# Reading a Helical Minibinder Interface on the Veg Protein

Target, Veg protein from a Mollicutes bacterium: MIESIKEKVINHLNKQVKVTSKENRNRNEIFYGNVTEIYSHVFIVSNGVETKSYSFSDILAKDIKVEFL

Starting binder, an 87-residue minibinder: QYRLRFKNTSQMEKAAVVAAKFLKKQGNKDLIEAIDKALDEGDTDEFERLLEQVFAMALEVAESSSSGSDSEDAREVIDILSQFIVQ

The two are predicted to dock like this:
Amino acid sequence: MIESIKEKVINHLNKQVKVTSKENRNRNEIFYGNVTEIYSHVFIVSNGVETKSYSFSDILAKDIKVEFL
Amino acid sequence: QYRLRFKNTSQMEKAAVVAAKFLKKQGNKDLIEAIDKALDEGDTDEFERLLEQVFAMALEVAESSSSGSDSEDAREVIDILSQFIVQ
Repeated sequence: MIESIKEKVINHLNKQVKVTSKENRNRNEIFYGNVTEIYSHVFIVSNGVETKSYSFSDILAKDIKVEFL
Repeated sequence: QYRLRFKNTSQMEKAAVVAAKFLKKQGNKDLIEAIDKALDEGDTDEFERLLEQVFAMALEVAESSSSGSDSEDAREVIDILSQFIVQ
């Protein structure tokens, strides 16, 4: 399962994603940006102005959701 | 100067995430790779050493910059990593 998640993110290198992350139980933060860097545990998304970092474990735990655009 | 200890992988991953964001803006990909490798290998001592280096870097950036996205990321590193400082 984590290999499948990593493969999807790798296939979107330099392409746009929509990341929905839980700010708290009742609210979500939404971030649009391109996947700019991919490491074994962490990947980076940037829109040229802001930069965010996420872990693959966060996707697996459903703390974030990644939509590949 | 500061010593960091992480009790579990969840704490290490949270530290790695905030460090990577800061280091990306600093242009230090080598340190991001080293942190990620230490986490992947389960080398807790090396991971702690690397995060201590990041903490020192963040203190320096926050001291030399009063505003901007670089100082915001540095302050976030300080805020989060301070939770793991040992006395």

No binding measurements stand behind this text: the structures and the binding outcomes alike are computed predictions.

## E37, H41 and the S53–S57 stretch

**Round 1** put two mutations on binder helix 2, K29R and L39F. K29 lay at the margin of target residues E37 and Y39, while L39 packed against target H41. The predicted effect was strongly negative, and the reference stayed as it was. The model could no longer place the complex with confidence, so no new contacts can be read. K29R keeps its positive charge; the larger F39 may have fitted poorly, but the pair cannot be separated.

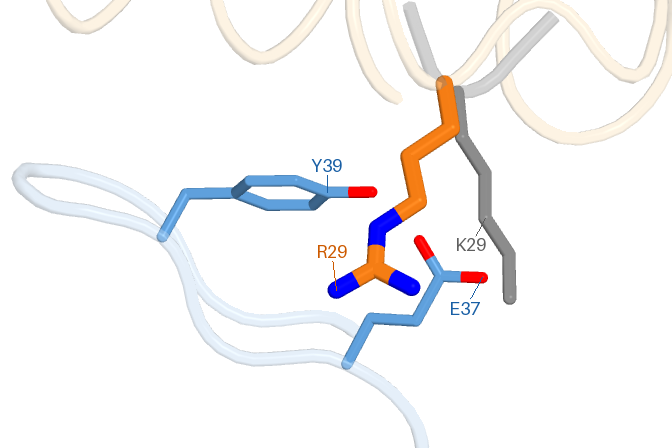
K29R beside target residues E37 and Y39, with the old side chain gray, the new one orange and the target blue. Only one of the repeated predictions is pictured each time, with dashes for its possible hydrogen bonds; only those that persist from model to model count as bonds in the text.

Round 2 combined E13L, K29Y and L39M. E13, on binder helix 1, hydrogen-bonded to target S57; K29 and L39 had the contacts just described. This variant was predicted to bind more weakly, and the reference was kept. L13 made only slight contact with H41, S55 and S57, Y29 packed against E37, and M39 stayed on H41, but the neighboring D40 lost its packing there. Leucine cannot replace the hydrogen bond of E13, which may be part of the loss.

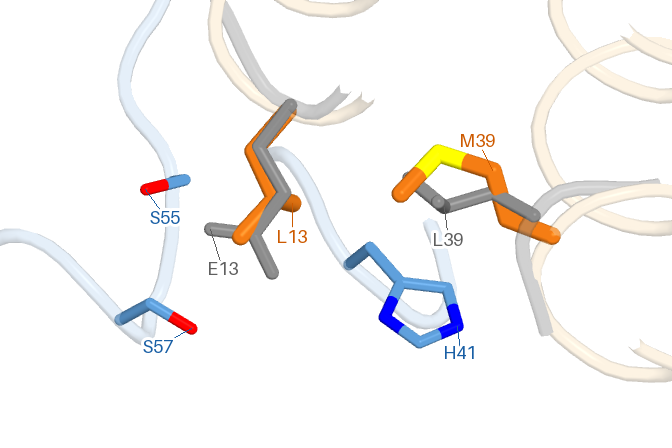
E13L and L39M near target residues H41, S55 and S57.

Round 3 paired V17E with K29H. V17, on helix 1, packed against S53, Y54 and S55, and its backbone hydrogen-bonded to S53. The modelled interface deteriorated badly, with no reliable placement, so the reference stood. A charged glutamate probably suits this packed position less well than valine, though K29H changed too.

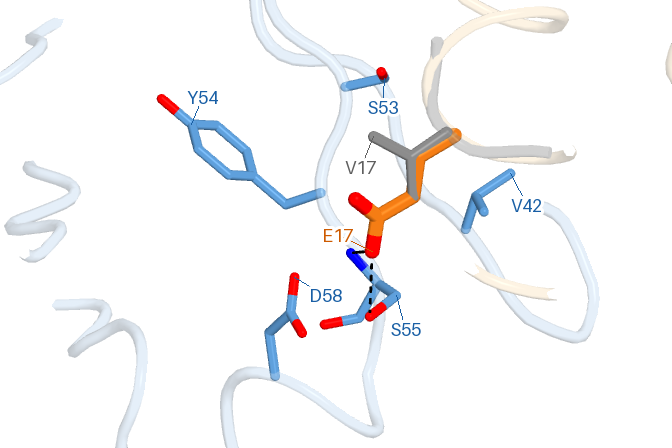
V17E near target residues V42, S53, Y54, S55 and D58.

## From Y39 to the T51–S53 strand

Round 4 brought A20I, K21I and D36W. A20 made slight contact with V42, I44 and S53. K21 packed on T51, with its positive charge close to that of K52. D36 was the busiest: it packed on Y39, S40 and H41, and its side chain hydrogen-bonded to S40 and to the backbone of S40 and H41. Predicted binding was greatly reduced, and the reference remained. The pose was too uncertain to interpret, but tryptophan lacks the carboxylate that served D36, a likely contributor.

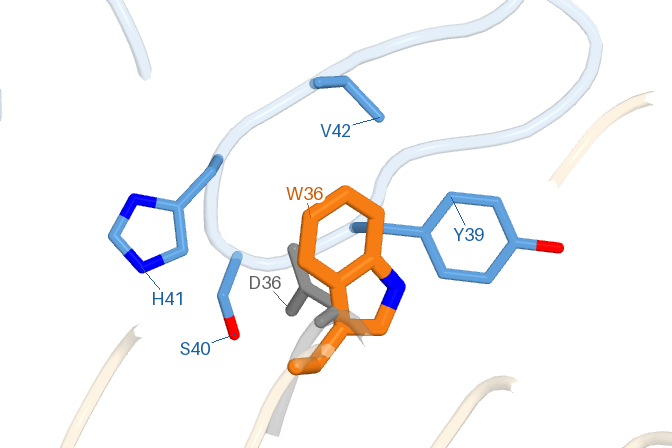
D36W near target residues Y39, S40, H41 and V42.

Round 5 tested V18L, K25N and L39F. V18 grazed S53, K25 grazed T51, and L39 packed on H41. The modelled interaction became weaker, leaving the reference in place. L18 had no steady target contact, N25 still grazed T51, and F39 still packed on H41. E13 now packed on S55 but sat close to D58; that approach of two negative charges may have hurt.

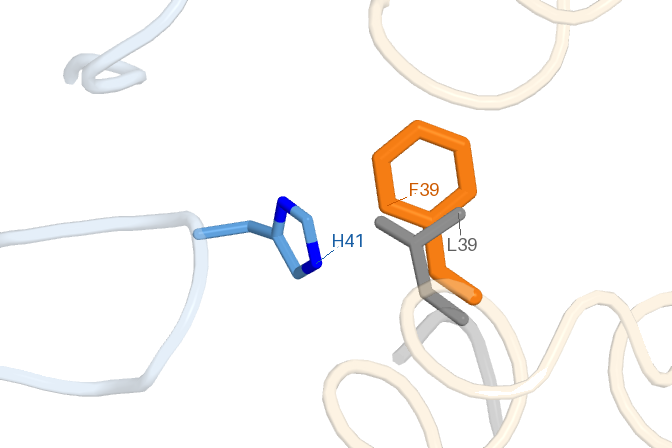
L39F beside target residue H41.

Round 6 joined A16R, K29Y and E33D. A16 lightly touched V42, K29 sat at the edge of E37 and Y39, and E33 packed against Y39. The predicted effect was negative and large, so the reference did not change. No dependable pose emerged. Charged arginine is a poor match for hydrophobic V42, one plausible reason among three changes.

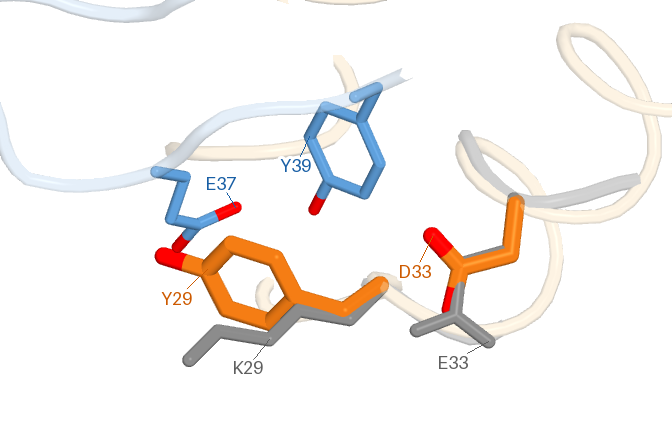
K29Y and E33D near target residues E37 and Y39, with the variant laid onto the earlier design's pose.

## S57, H41 and the T51–K52 edge

Round 7 held E13D, A20S and L39N. The old residues were E13, hydrogen-bonded to S57; A20, lightly touching V42, I44 and S53; and L39, packed on H41. Predicted binding fell sharply, and the reference was retained. With the complex not confidently placed, the cause stays open; aspartate keeps the charge of E13 but is shorter, so it may not reach S57 as well.

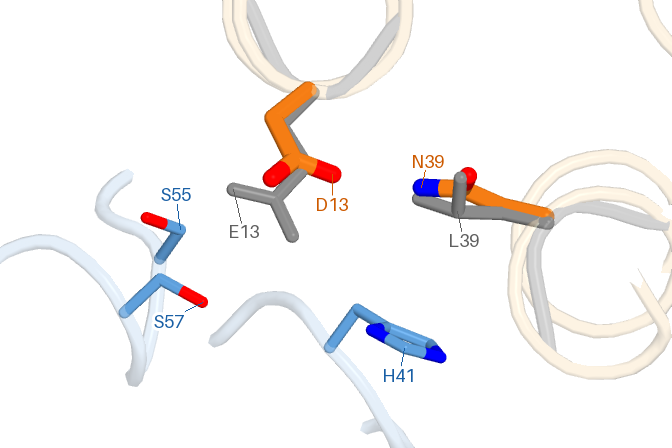
E13D and L39N near target residues H41, S55 and S57, with the variant laid onto the earlier design's pose.

Round 8 mutated A20R and D40N. A20 had its slight contacts with V42, I44 and S53, while D40 both packed on H41 and hydrogen-bonded to it. The variant was predicted to bind far more weakly, so the reference held. Its pose was unreliable. A long, charged arginine probably sits badly where a small alanine faced V42 and I44, but D40N may share the blame.

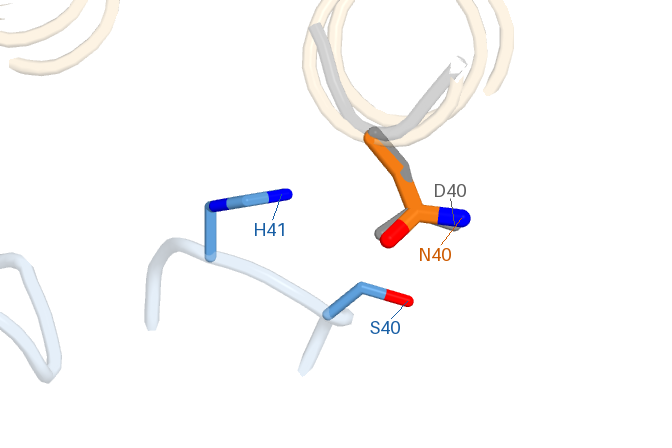
D40N near target residues S40 and H41, with the variant laid onto the earlier design's pose.

Round 9 combined K21R and L39F. K21 packed on T51 near the like charge of K52; L39 packed on H41. The modelled interface deteriorated severely, and the reference was unchanged. No trustworthy contacts remained to explain why. Arginine keeps the positive charge, so it would not be expected to relieve any repulsion from K52.

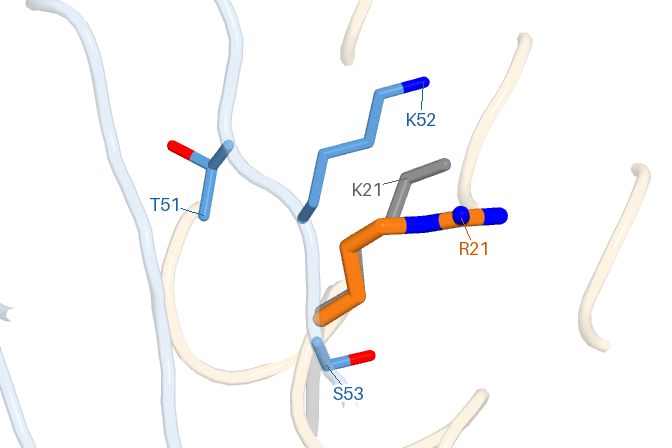
K21R near target residues T51, K52 and S53.

Round 10 kept K21R but joined it to A20S and L39H. The starting contacts were again those of A20 with V42, I44 and S53, K21 with T51, and L39 with H41. The predicted effect was again strongly negative; the reference survived. The model gave no firm placement. Histidine is more polar than leucine, which may have weakened the packing on H41.

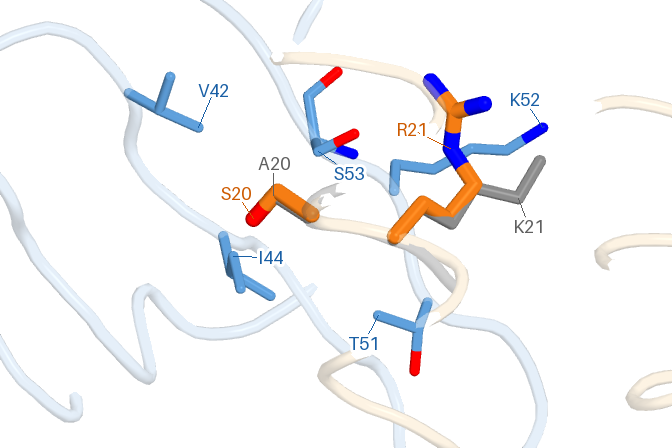
K21R and A20S near target residues V42, I44, T51, K52 and S53, with the variant laid onto the earlier design's pose.

Round 11 changed two acids on helix 2, E33D and D40E. E33 packed on Y39; D40 packed on and hydrogen-bonded to H41. Predicted binding was much reduced, and the reference stayed. No confident contacts could be read. Both mutations preserve charge and alter length, so side-chain length may matter here.

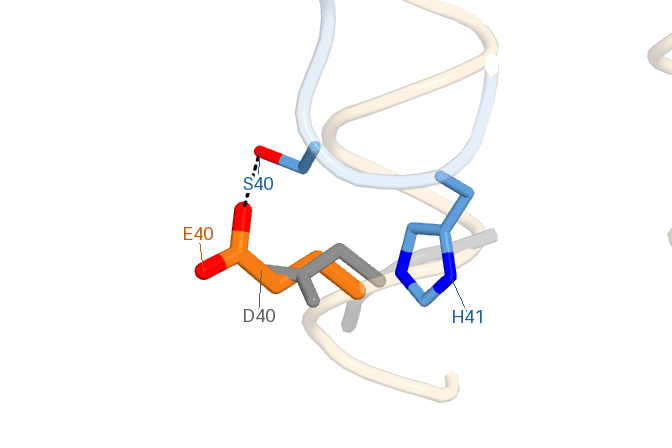
D40E near target residues S40 and H41.

## The E37 strand and its neighbors V42 and I44

Round 12 introduced S10R, K24H and K29R. S10 had no steady target contact. K24 packed on E37 and T51 and formed a salt bridge with E37, which K29 only grazed. Predicted binding improved, and this variant became the new reference. R10 formed salt bridges with D58 and D63, and R29 formed one with E37 while packing on it. H24 hydrogen-bonded to E37 and packed on E37, I44 and T51. Placing positive charges beside target acids is the likely gain, though the three shares are unknown. K29R had also appeared in round 1, so its company matters.

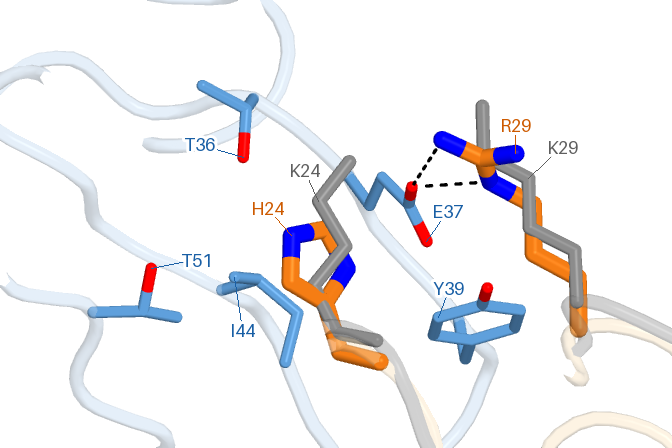
K24H and K29R near target residues T36, E37, Y39, I44 and T51.

Round 13 tried A20K, I32L and E33I. A20 lightly touched V42, I44 and S53, while I32 and E33 both packed on Y39. The modelled interaction became far weaker, and the round 12 design remained the reference. The pose was not dependable. A long, charged lysine near V42 and I44 is a plausible problem, but not an isolated one.

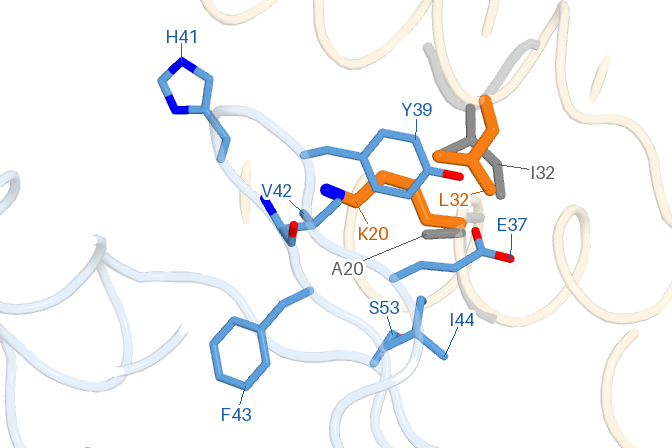
A20K and I32L near target residues E37, Y39, H41, V42, F43, I44 and S53, with the variant laid onto the earlier design's pose.

Round 14 joined V17I, A20I and K21P. V17 packed on S53, Y54 and S55 and used its backbone to hydrogen-bond to S53; A20 made its slight contacts; K21 now had only its like charge near K52. The variant was predicted to bind much more weakly, so the reference stood. I17 kept the backbone hydrogen bond but lost the packing. I20 packed on I44 and P21 on S53, while H24 lost its packing on I44 and T51, and R29 its packing on E37. Proline tends to disturb helices, which may explain part of this.

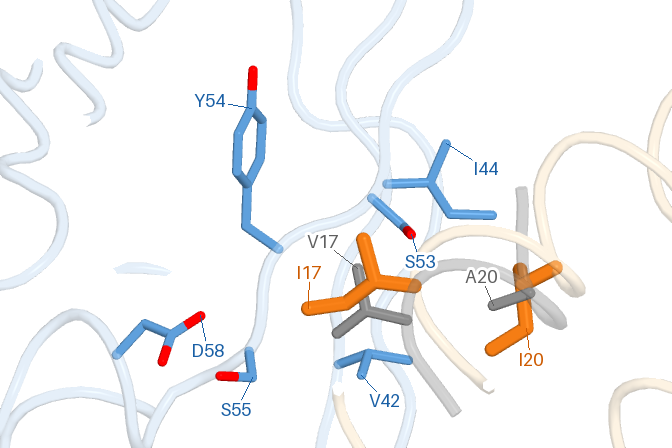
V17I and A20I near target residues V42, I44, S53, Y54, S55 and D58.

Round 15 made A16F and K21L. A16 only grazed V42, and K21 held its positive charge near K52. The modelled interface improved, and the variant became the reference. F16 packed on H41 and V42, and L21 on T51 and K52. Some packing was lost: H24 on T51, R29 on E37, and D40 on H41. The larger nonpolar side chains probably more than made up for it, but the two mutations were not separated.

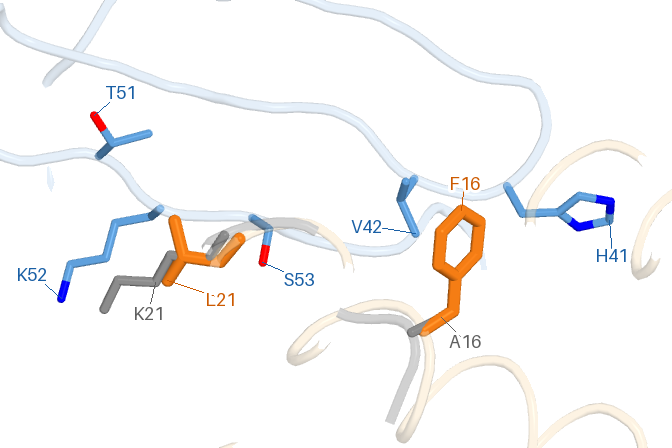
K21L and A16F near target residues H41, V42, T51, K52 and S53.

## The H41 loop and the binder's periphery

Round 16 paired L39F with S64A. L39 packed on H41, whereas S64, on helix 3, had no steady target contact. Predicted binding was reduced, and the round 15 design stayed the reference. F39 still packed on H41 and A64 touched nothing steadily, but the hydrogen bond from the backbone of D40 to H41 disappeared. The bulkier phenylalanine may have disturbed it.

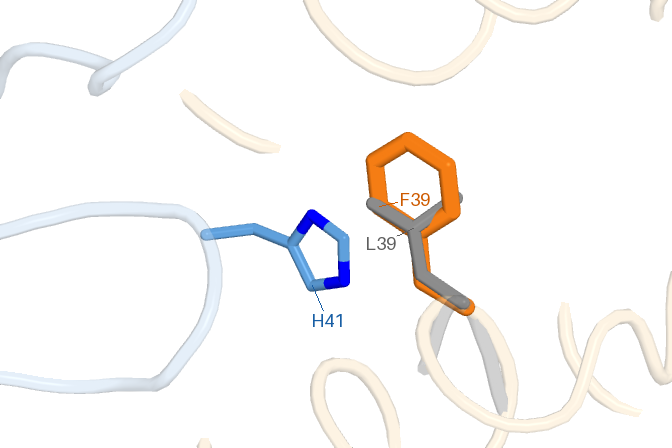
L39F beside target residue H41.

Round 17 put L39F together with K14R and I85V. L39 packed on H41; K14 and I85 had no steady target contact. The predicted effect was negative, and the reference was kept. F39 packed on H41, and neither other new residue gained a steady contact. The listed contacts do not explain the loss.

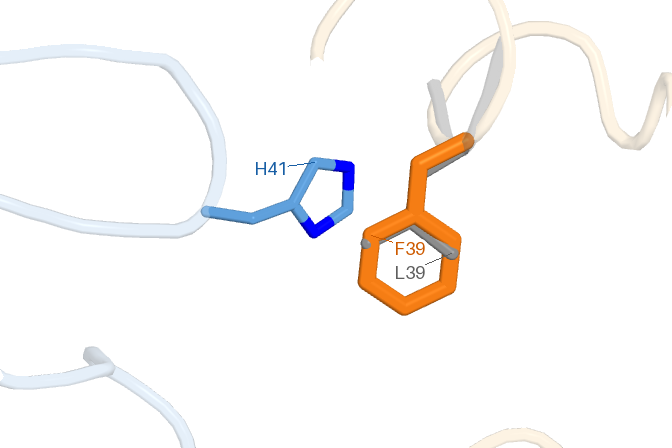
L39F, from the variant that also carried K14R and I85V, beside target residue H41.

Round 18 combined T9D and L39F. T9 had no steady target contact, and L39 packed on H41. The modelled interaction weakened, so the reference did not move. D9 remained without a steady contact and F39 stayed on H41, again leaving the cause unexplained.

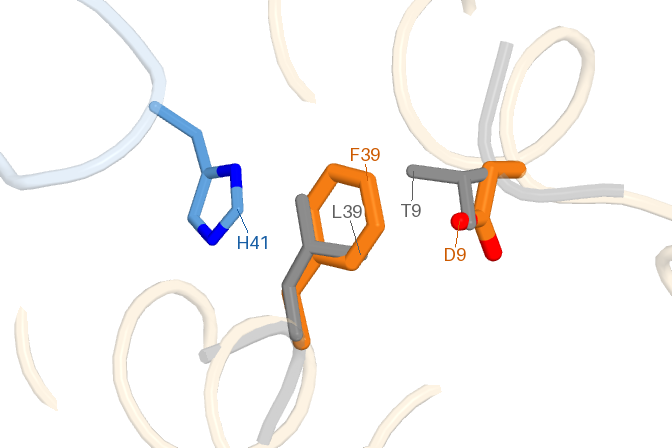
L39F and T9D near target residue H41.

The overall best is therefore the round 15 design, predicted to bind far more tightly than the start. It carries S10R, A16F, K21L, K24H and K29R.

Final binder: QYRLRFKNTRQMEKAFVVAALFLHKQGNRDLIEAIDKALDEGDTDEFERLLEQVFAMALEVAESSSSGSDSEDAREVIDILSQFIVQ

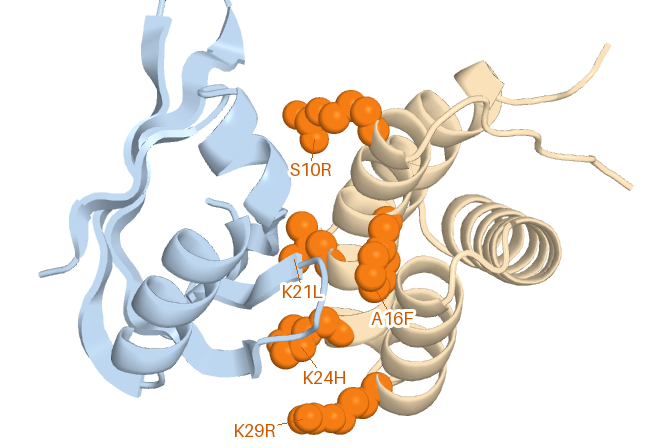
The whole final complex, with the target pale blue, the binder pale orange and the side chains that differ from the start shown as orange spheres.

## What this target wants from a binder

The predictions favor a two-helix face with charge at its edges and nonpolar packing between. Positive side chains suit the target's acids: R10 pairs with D58 and D63, and R29 with E37, where H24 also packs. Their gains came as a set, and K29R did not rescue round 1.

Along the strands, F16 suits H41 and V42, and L21 suits T51 and K52, again as a pair. At position 21, arginine and proline appeared only in losing combinations, as did isoleucine, so being nonpolar is no guarantee. V17 is best left as valine, and A20 as alanine: serine, isoleucine, lysine and arginine there all came with large predicted losses, though never alone.

Around Y39, S40 and H41, the predictions favor keeping I32, E33, D36 and D40, with D36 and D40 supplying hydrogen bonds. E13 does the same for S57. Even swaps that kept the charge, such as E13D, E33D and D40E, came in losing variants.

L39 should stay leucine. Phenylalanine lost in every combination tried, including three whose partner mutations had no steady target contact. That makes it the strongest suspect, but still not a proven cause: it was never tested alone.